# Editing a nanobody against adenosylmethionine decarboxylase

A lysine sits in the middle of this site, on a helix of adenosylmethionine decarboxylase, and five residues of the starting nanobody gather around it. Structures and outcomes here are computed rather than measured, with binding judged from predicted interfaces.

The target sequence: MFGPHLILDLYGCRKDKLRDKSYIKEFLEYLPNELGLTKISEAVVNYYKTPTPGISGFILISESHITVHTFIEEGYAAIDIFSCKEFDADLATKIISETFEPKKLERKLLNRGVHYPMSLRKAIQRNLRERVTYVVK

The starting nanobody: QVQLAETGGGLVQPGGARTLSCAASESISNFNAIGWYRQAPGKPRELVAEIINGRLILYGDSLKGRFTISRDNAANTVNLQMNNLAPEDTALYYCNAAVIRGGRTRQYWGQGTQVTVSS

A model of the two together, with the target as the first chain:
Amino acid sequence: MFGPHLILDLYGCRKDKLRDKSYIKEFLEYLPNELGLTKISEAVVNYYKTPTPGISGFILISESHITVHTFIEEGYAAIDIFSCKEFDADLATKIISETFEPKKLERKLLNRGVHYPMSLRKAIQRNLRERVTYVVK
Amino acid sequence: QVQLAETGGGLVQPGGARTLSCAASESISNFNAIGWYRQAPGKPRELVAEIINGRLILYGDSLKGRFTISRDNAANTVNLQMNNLAPEDTALYYCNAAVIRGGRTRQYWGQGTQVTVSS
């Protein structure tokens, strides 16, 4: 398996937090350290005005990323953490919730690259076995 | 130094109910998050239920509807009501609390209380 991908949708967030560019930049710079993840870039954070005002930002970590997109008037934030290294998704959820103070949160945790680093030969053999398993007579 | 103490574990029949209690050495209102985790033998620890910022409640994906978390400010406890227990709920249940201040996070764990569901 390559690694986990945490996907968070935050509703009813504090709007002053969602519009604060430097607050979001500091969050992106700090979160990797709290999760034991290695930064490989500075955080990039930009305002946007259309279709609705918000802030988009990301930071690169080893072979992956953390991203934030805020929708200020809607009180909504979309956040994802993709990492090749395991991280405490529940701790990440606590930190993100404290940062943006949502009233409701939806969460998904996916395992990406389930067959990585499977060789081409092994991947082909696995696909053949799975097809035989699902053959309907 | 924050100390968390779990009580209420033990042996229970399938379909039974049980309430776990977590007592804290300081006011539970001081924590940004406080709740319950569990670990079954040979499995990773998983979230059961948690109260974040005194109002946001999260439940583990497969546990919603059977388990209820609440806090009792007068008793200074966080309680987990578990209903319709099944053998797959057998685990060591831990209280967890977190303080998040100035971008720093500190977590505290109890020693855990065993819940065993068997006929």
């Amino acid at each position: 398996m390559f690694g986990p991908h945490l996907i968070l949708d935050l509703y009813g967030c504090r709007k002053d937090k969602l519009r604060d560019k430097s607050y979001i930049k500091e969050f992106l710079e700090y979160l990797p350290n709290e999760l034991g993840l290695t930064k490989i870039s500075e955080a990039v954070v930009n305002y946007y005005k259309t279709p609705t005002p918000g802030i988009s930002g990301f930071i690169l970590i080893s072979e992956s990323h953390i991203t934030v997109h805020t929708f200020i008037e809607e009180g909504y934030a979309a956040i994802d953490i993709f990492s090749c290294k395991e991280f405490d998704a529940d701790l990440a959820t606590k930190i993100i919730s404290e940062t943006f103070e949502p009233k409701k949160l939806e969460r998904k945790l996916l395992n990406r690259g389930v067959h990585y680093p499977m060789s081409l030969r092994k991947a082909i053999q696995r696909n053949l076995r799975e097809r035989v398993t699902y053959v309907v007579k | 130094q924050v100390q968390l103490a779990e009580t209420g574990g033990g042996l229970v029949q399938p379909g039974g109910a049980r309430t776990l209690s977590c007592a804290a050495s300081e006011s539970i209102s001081n924590f940004n998050a406080i709740g319950w985790y569990r670990q079954a033998p040979g499995k990773p620890r998983e979230l059961v239920a948690e109260i974040i910022n005194g109002r946001l409640i999260l439940y583990g994906d497969s546990l919603k509807g059977r388990f209820t978390i609440s806090r009792d400010n007068a008793a200074n406890t966080v309680n987990l009501q578990m209903n319709n227990l099944a053998p797959e709920d057998t685990a060591l249940y831990y209280c967890n609390a977190a303080v998040i201040r100035g971008g720093r996070t500190r977590q505290y764990w109890g020693q855990g209380t065993q819940v065993t569901v068997s006929s």

Numbering runs sequentially along each chain, without an antibody numbering scheme. The lysine is target K94. The binder's A33 and A98 pack against it, Y37 and N96 hydrogen bond to it, and E50 forms a salt bridge. Each round edits the best design so far, called the parent sequence.

Round 1. Q107Y replaces a CDR3 glutamine that packs against target L91. With this edit, the complex is predicted to be far less stable. No reliable pose emerges, so there are no new contacts to inspect. A rigid aromatic ring may fit poorly where a slender, flexible side chain lay.

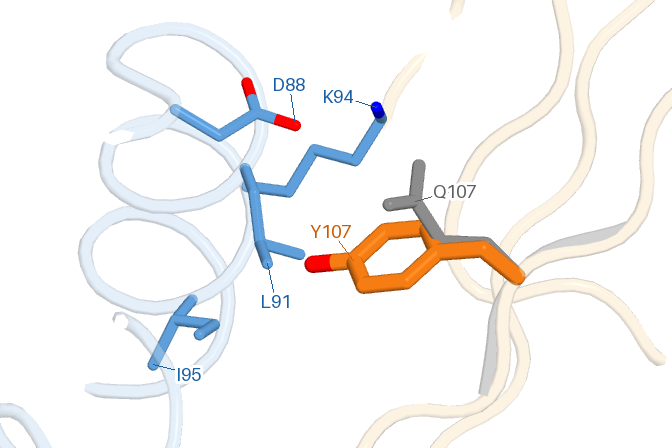
Q107Y overlaid on the parent pose near target D88, L91, K94 and I95, with the old side chain gray, the new one orange and target residues blue. Dashes in these pictures mark polar contacts in a single prediction; the text counts only contacts that most of the models share.

Round 2. G102N adds a side chain to a CDR3 glycine that only grazes target Y30. Predicted affinity holds about level, and the parent sequence stays. Asparagine also just brushes Y30, apparently finding no useful partner.

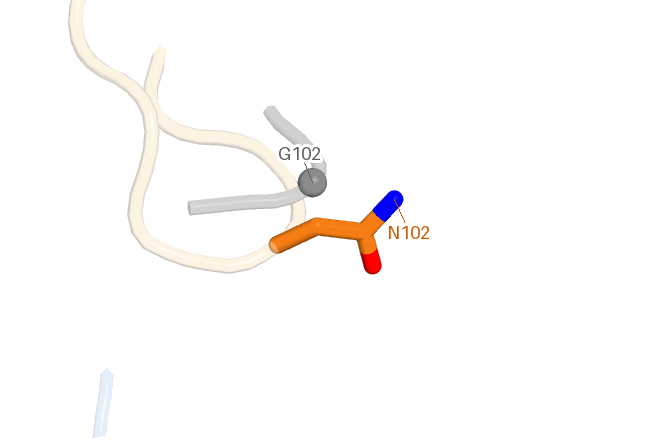
G102N, with no target residue close enough to draw.

Round 3. V99N, R106S and Q107R all fall in CDR3, and of the old residues only Q107 has a steady contact, with target L91. For predicted binding, the trio is a large step backward, with no dependable pose. Arginine at 107 could be repelled by target K94, though the other edits might equally disturb the loop's shape.

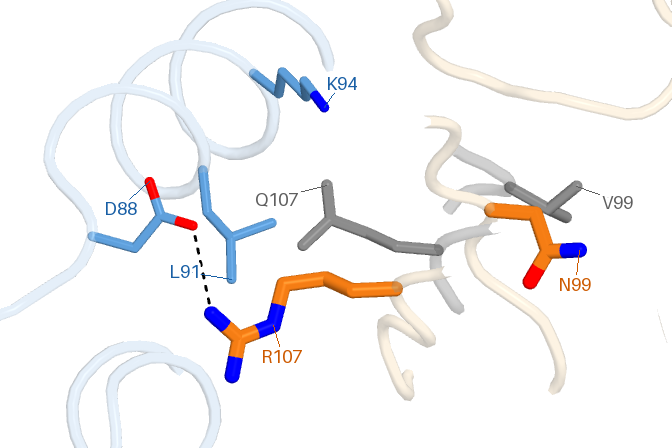
Q107R and V99N, with target D88, L91 and K94.

Round 4. R55S, R104S and R106D remove three arginines. In CDR2, R55 hydrogen bonds to the backbone of target E101; in CDR3, R104 skims target E34 and R106 has no steady partner. The edits greatly weaken modelled binding, leaving no convincing pose. Losing so much positive charge near target glutamates is a plausible cause, but no single edit can be blamed.

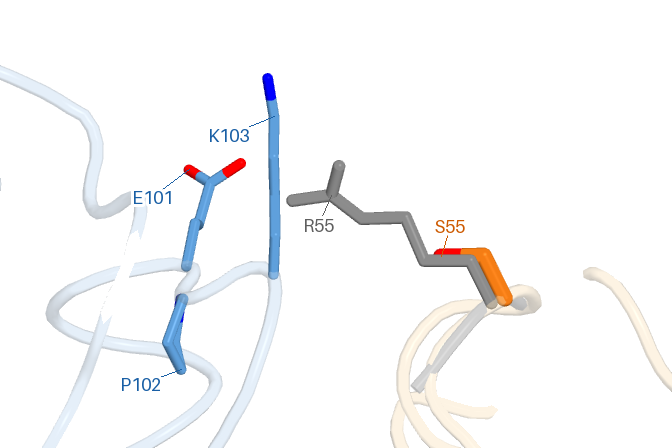
R55S overlaid on the parent pose near target E101, P102 and K103.

Round 5. T105S removes a methyl group from a CDR3 threonine that packs on target L91 and hydrogen bonds to target E34 through both backbone and side chain. Predicted affinity improves, and the edit joins the parent sequence. Serine keeps both bonds and now packs against target I95 instead of L91. The smaller residue may settle more comfortably while preserving the hydroxyl.

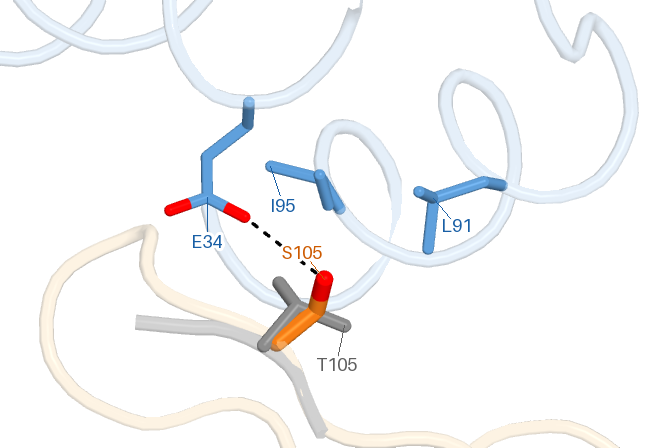
T105S, with target E34, L91 and I95.

Round 6. R55S comes with G102R and G103R. In the current parent sequence, R55 only brushes target E101 and P102, G102 grazes target Y30, and G103 lightly meets target E34 and I95. Binding is predicted to be enhanced, and all three edits carry forward. Both new arginines form salt bridges with target E26. R102 also packs on target Y23, while R103 packs on and hydrogen bonds to Y30. S55 has no steady contact. Long, positive side chains seem well suited to this acidic, aromatic helix, although the three edits share the credit.

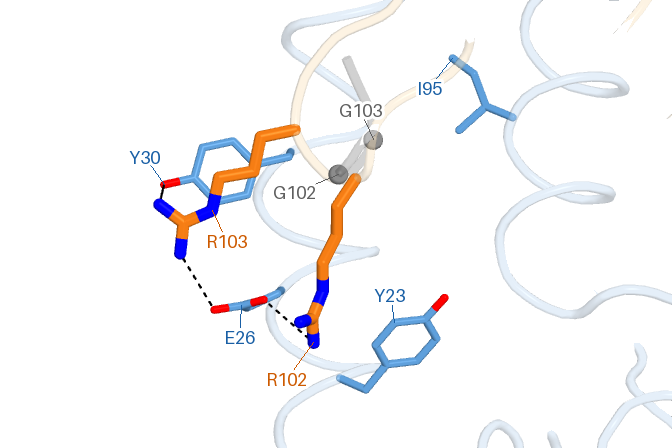
G102R and G103R, with target Y23, E26, Y30 and I95.

Round 7. R103S shortens the arginine that engages target E26 and Y30. The complex is expected to be about as stable as before, so the parent sequence keeps R103. Serine makes only glancing contacts with target F27, Y30, E34, I95 and T99. Elsewhere, binder N32 loses its hydrogen bond to target E98, R102 its packing on Y23, and Q107 its packing on L91. The contacts do not explain why this costs so little, but R103 appears dispensable on its own.

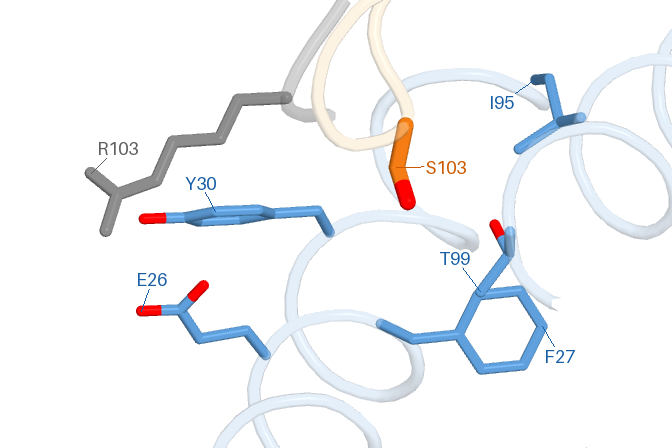
R103S, with target E26, F27, Y30, I95 and T99.

Round 8. L58I, R102N and R103E alter a CDR2 leucine resting on target L105 and both arginines paired with target E26. Predicted affinity falls sharply, and no credible pose remains. Asparagine at 102 was tolerated earlier, but here both salt-bridging residues go and a glutamate arrives near E26. Repulsion is a reasonable guess, though isoleucine's different branching could also matter.

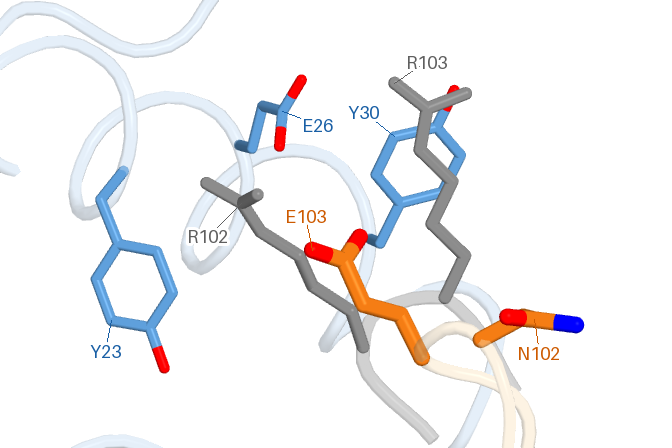
R102N and R103E overlaid on the parent pose near target Y23, E26 and Y30.

Round 9. A33T, S105I and Q107D edit three contact points. CDR1's A33 packs on target K94, S105 bonds to target E34, and Q107 packs on L91 and now also hydrogen bonds to K94. In the model, this is a major step backward, without a trustworthy pose. Threonine may crowd K94, isoleucine lacks the hydroxyl, and aspartate brings negative charge near target D88. Any of these could contribute.

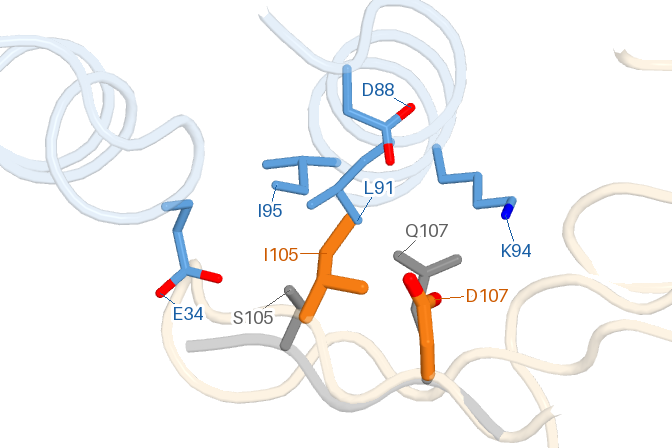
S105I and Q107D overlaid on the parent pose near target E34, D88, L91, K94 and I95.

Round 10. E50R, R102I and S105T change the CDR2 glutamate lying against target K94, the arginine on target Y23 and E26, and the serine bonded to target E34. The combination severely weakens predicted binding. The nanobody docks differently: R50 forms a salt bridge with E34, I102 packs on target I40 and S41, and T105 skims target N33. Threonine worked in the starting pose, so a likelier culprit is the charge reversal beside K94, perhaps compounded by losing R102.

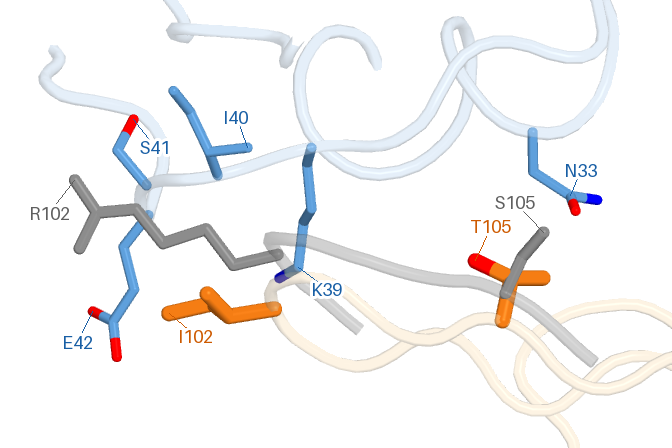
R102I and S105T near target N33, K39, I40, S41 and E42, with the old binder overlaid on the variant's pose.

Round 11. I52L moves the branch point of a CDR2 side chain that now only brushes target T93, K94 and S97. Computed affinity improves, and L52 enters the parent sequence. Leucine packs against K94 and S97. Binder N53 gains hydrogen bonding to S97 and L56 gains packing on target P102, while N32 loses its bond to target E98. Branching farther from the backbone probably lets the whole loop sit more snugly.

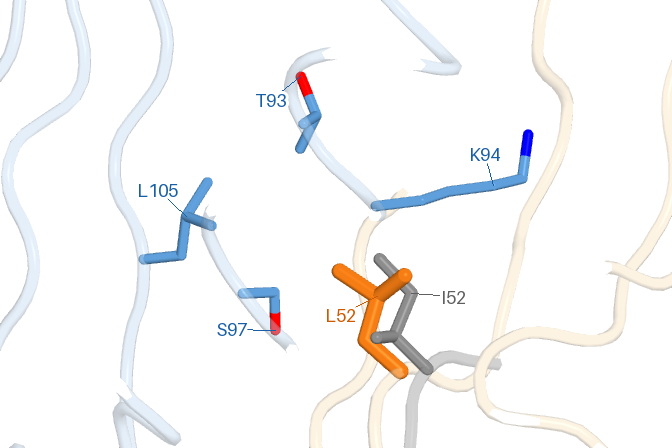
I52L, with target T93, K94, S97 and L105.

Round 12. L52P puts proline in place of the leucine packed on target K94 and S97. Binding is expected to be greatly reduced, and the model finds no reliable pose. Proline has less reach and no backbone NH, so it may both empty the contact and distort CDR2.

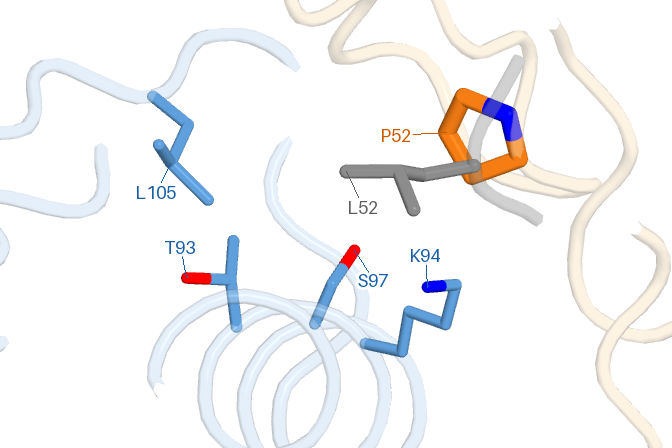
L52P overlaid on the parent pose near target T93, K94, S97 and L105.

Round 13. N53G, R102G and R103G strip three side chains. N53 hydrogen bonds to the backbone and side chain of target S97, while the arginines pair with target E26 and pack on Y23 and Y30. The complex is predicted to be much less stable, with no settled pose. Earlier designs docked with both CDR3 glycines, which casts suspicion on N53G, though the combined loss may be what matters.

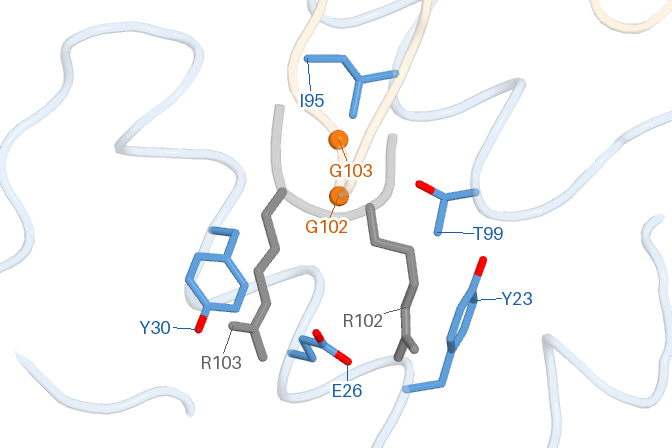
R102G and R103G overlaid on the parent pose near target Y23, E26, Y30, I95 and T99.

Round 14. S105F replaces the serine that bonds twice to target E34 and packs on I95. Modelled affinity decreases. Phenylalanine packs on target L91, but both E34 bonds disappear, as does binder L56's contact with target P102. The hydrophobic contact seems a poor trade for the polar anchor that serine and threonine both supply.

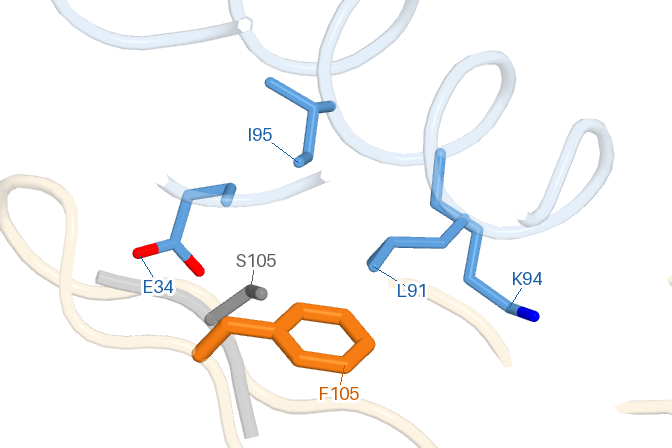
S105F, with target E34, L91, K94 and I95.

Round 15. A98Y enlarges a CDR3 alanine tucked against target K94. For predicted binding, this is a big step backward. Tyrosine packs on L91 and K94, and binder N32 regains its bond to target E98. However, N96 loses its bond to K94, I100 its packing on I95, and S105 its backbone bond to E34. The ring probably wedges CDR3 away from its partners.

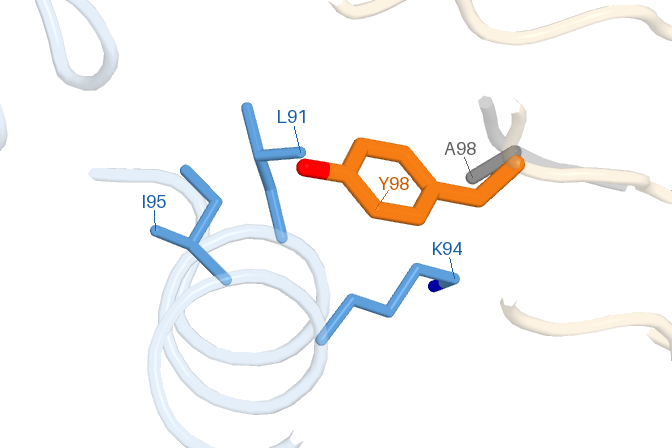
A98Y, with target L91, K94 and I95.

Round 16. L52E introduces a negative charge where leucine packs on target K94 and S97. The edit weakens computed binding drastically, and no dependable pose is found. A nearby lysine does not guarantee a salt bridge: this spot likely needs nonpolar packing, and binder E50 already offers K94 a negative partner.

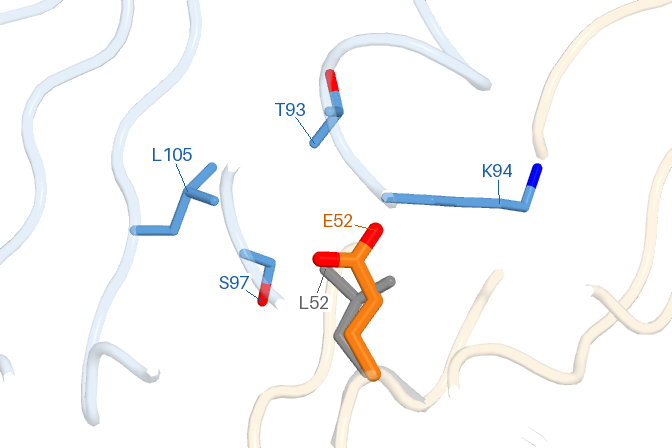
L52E overlaid on the parent pose near target T93, K94, S97 and L105.

The best design overall comes from round 11 and carries I52L, R55S, G102R, G103R and T105S. Its interface is modelled with confidence, and it is predicted to bind far better than the starting nanobody.

The final sequence: QVQLAETGGGLVQPGGARTLSCAASESISNFNAIGWYRQAPGKPRELVAEILNGSLILYGDSLKGRFTISRDNAANTVNLQMNNLAPEDTALYYCNAAVIRRRRSRQYWGQGTQVTVSS

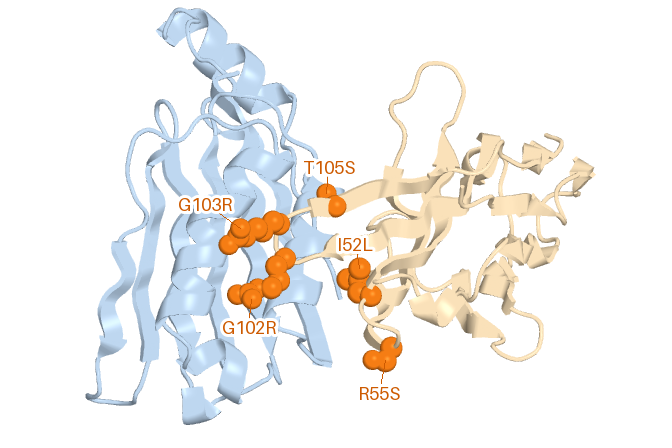
The final complex, with the target pale blue, the binder pale orange and side chains that differ from the start as orange spheres.

The predictions favor a close-fitting collar around target K94: alanines at binder positions 33 and 98, glutamate at 50, and hydrogen bonds from Y37, N96 and Q107. Binder I100 adds packing on target K94, I95 and E98. In CDR2, they favor leucine at 52, with N53 bonding to target S97 and L56 and L58 lying against target P102, K104 and L105. In CDR3, they favor a small hydroxyl side chain at 105 for target E34, and arginine toward target E26 and its neighboring tyrosines, although serine does about as well at 103.

They disfavor aromatic bulk at binder positions 98, 105 and 107, and proline or glutamate at 52. Less certainly, because these edits come in groups, they also argue against placing positive charge beside target K94 or negative charge beside target E26.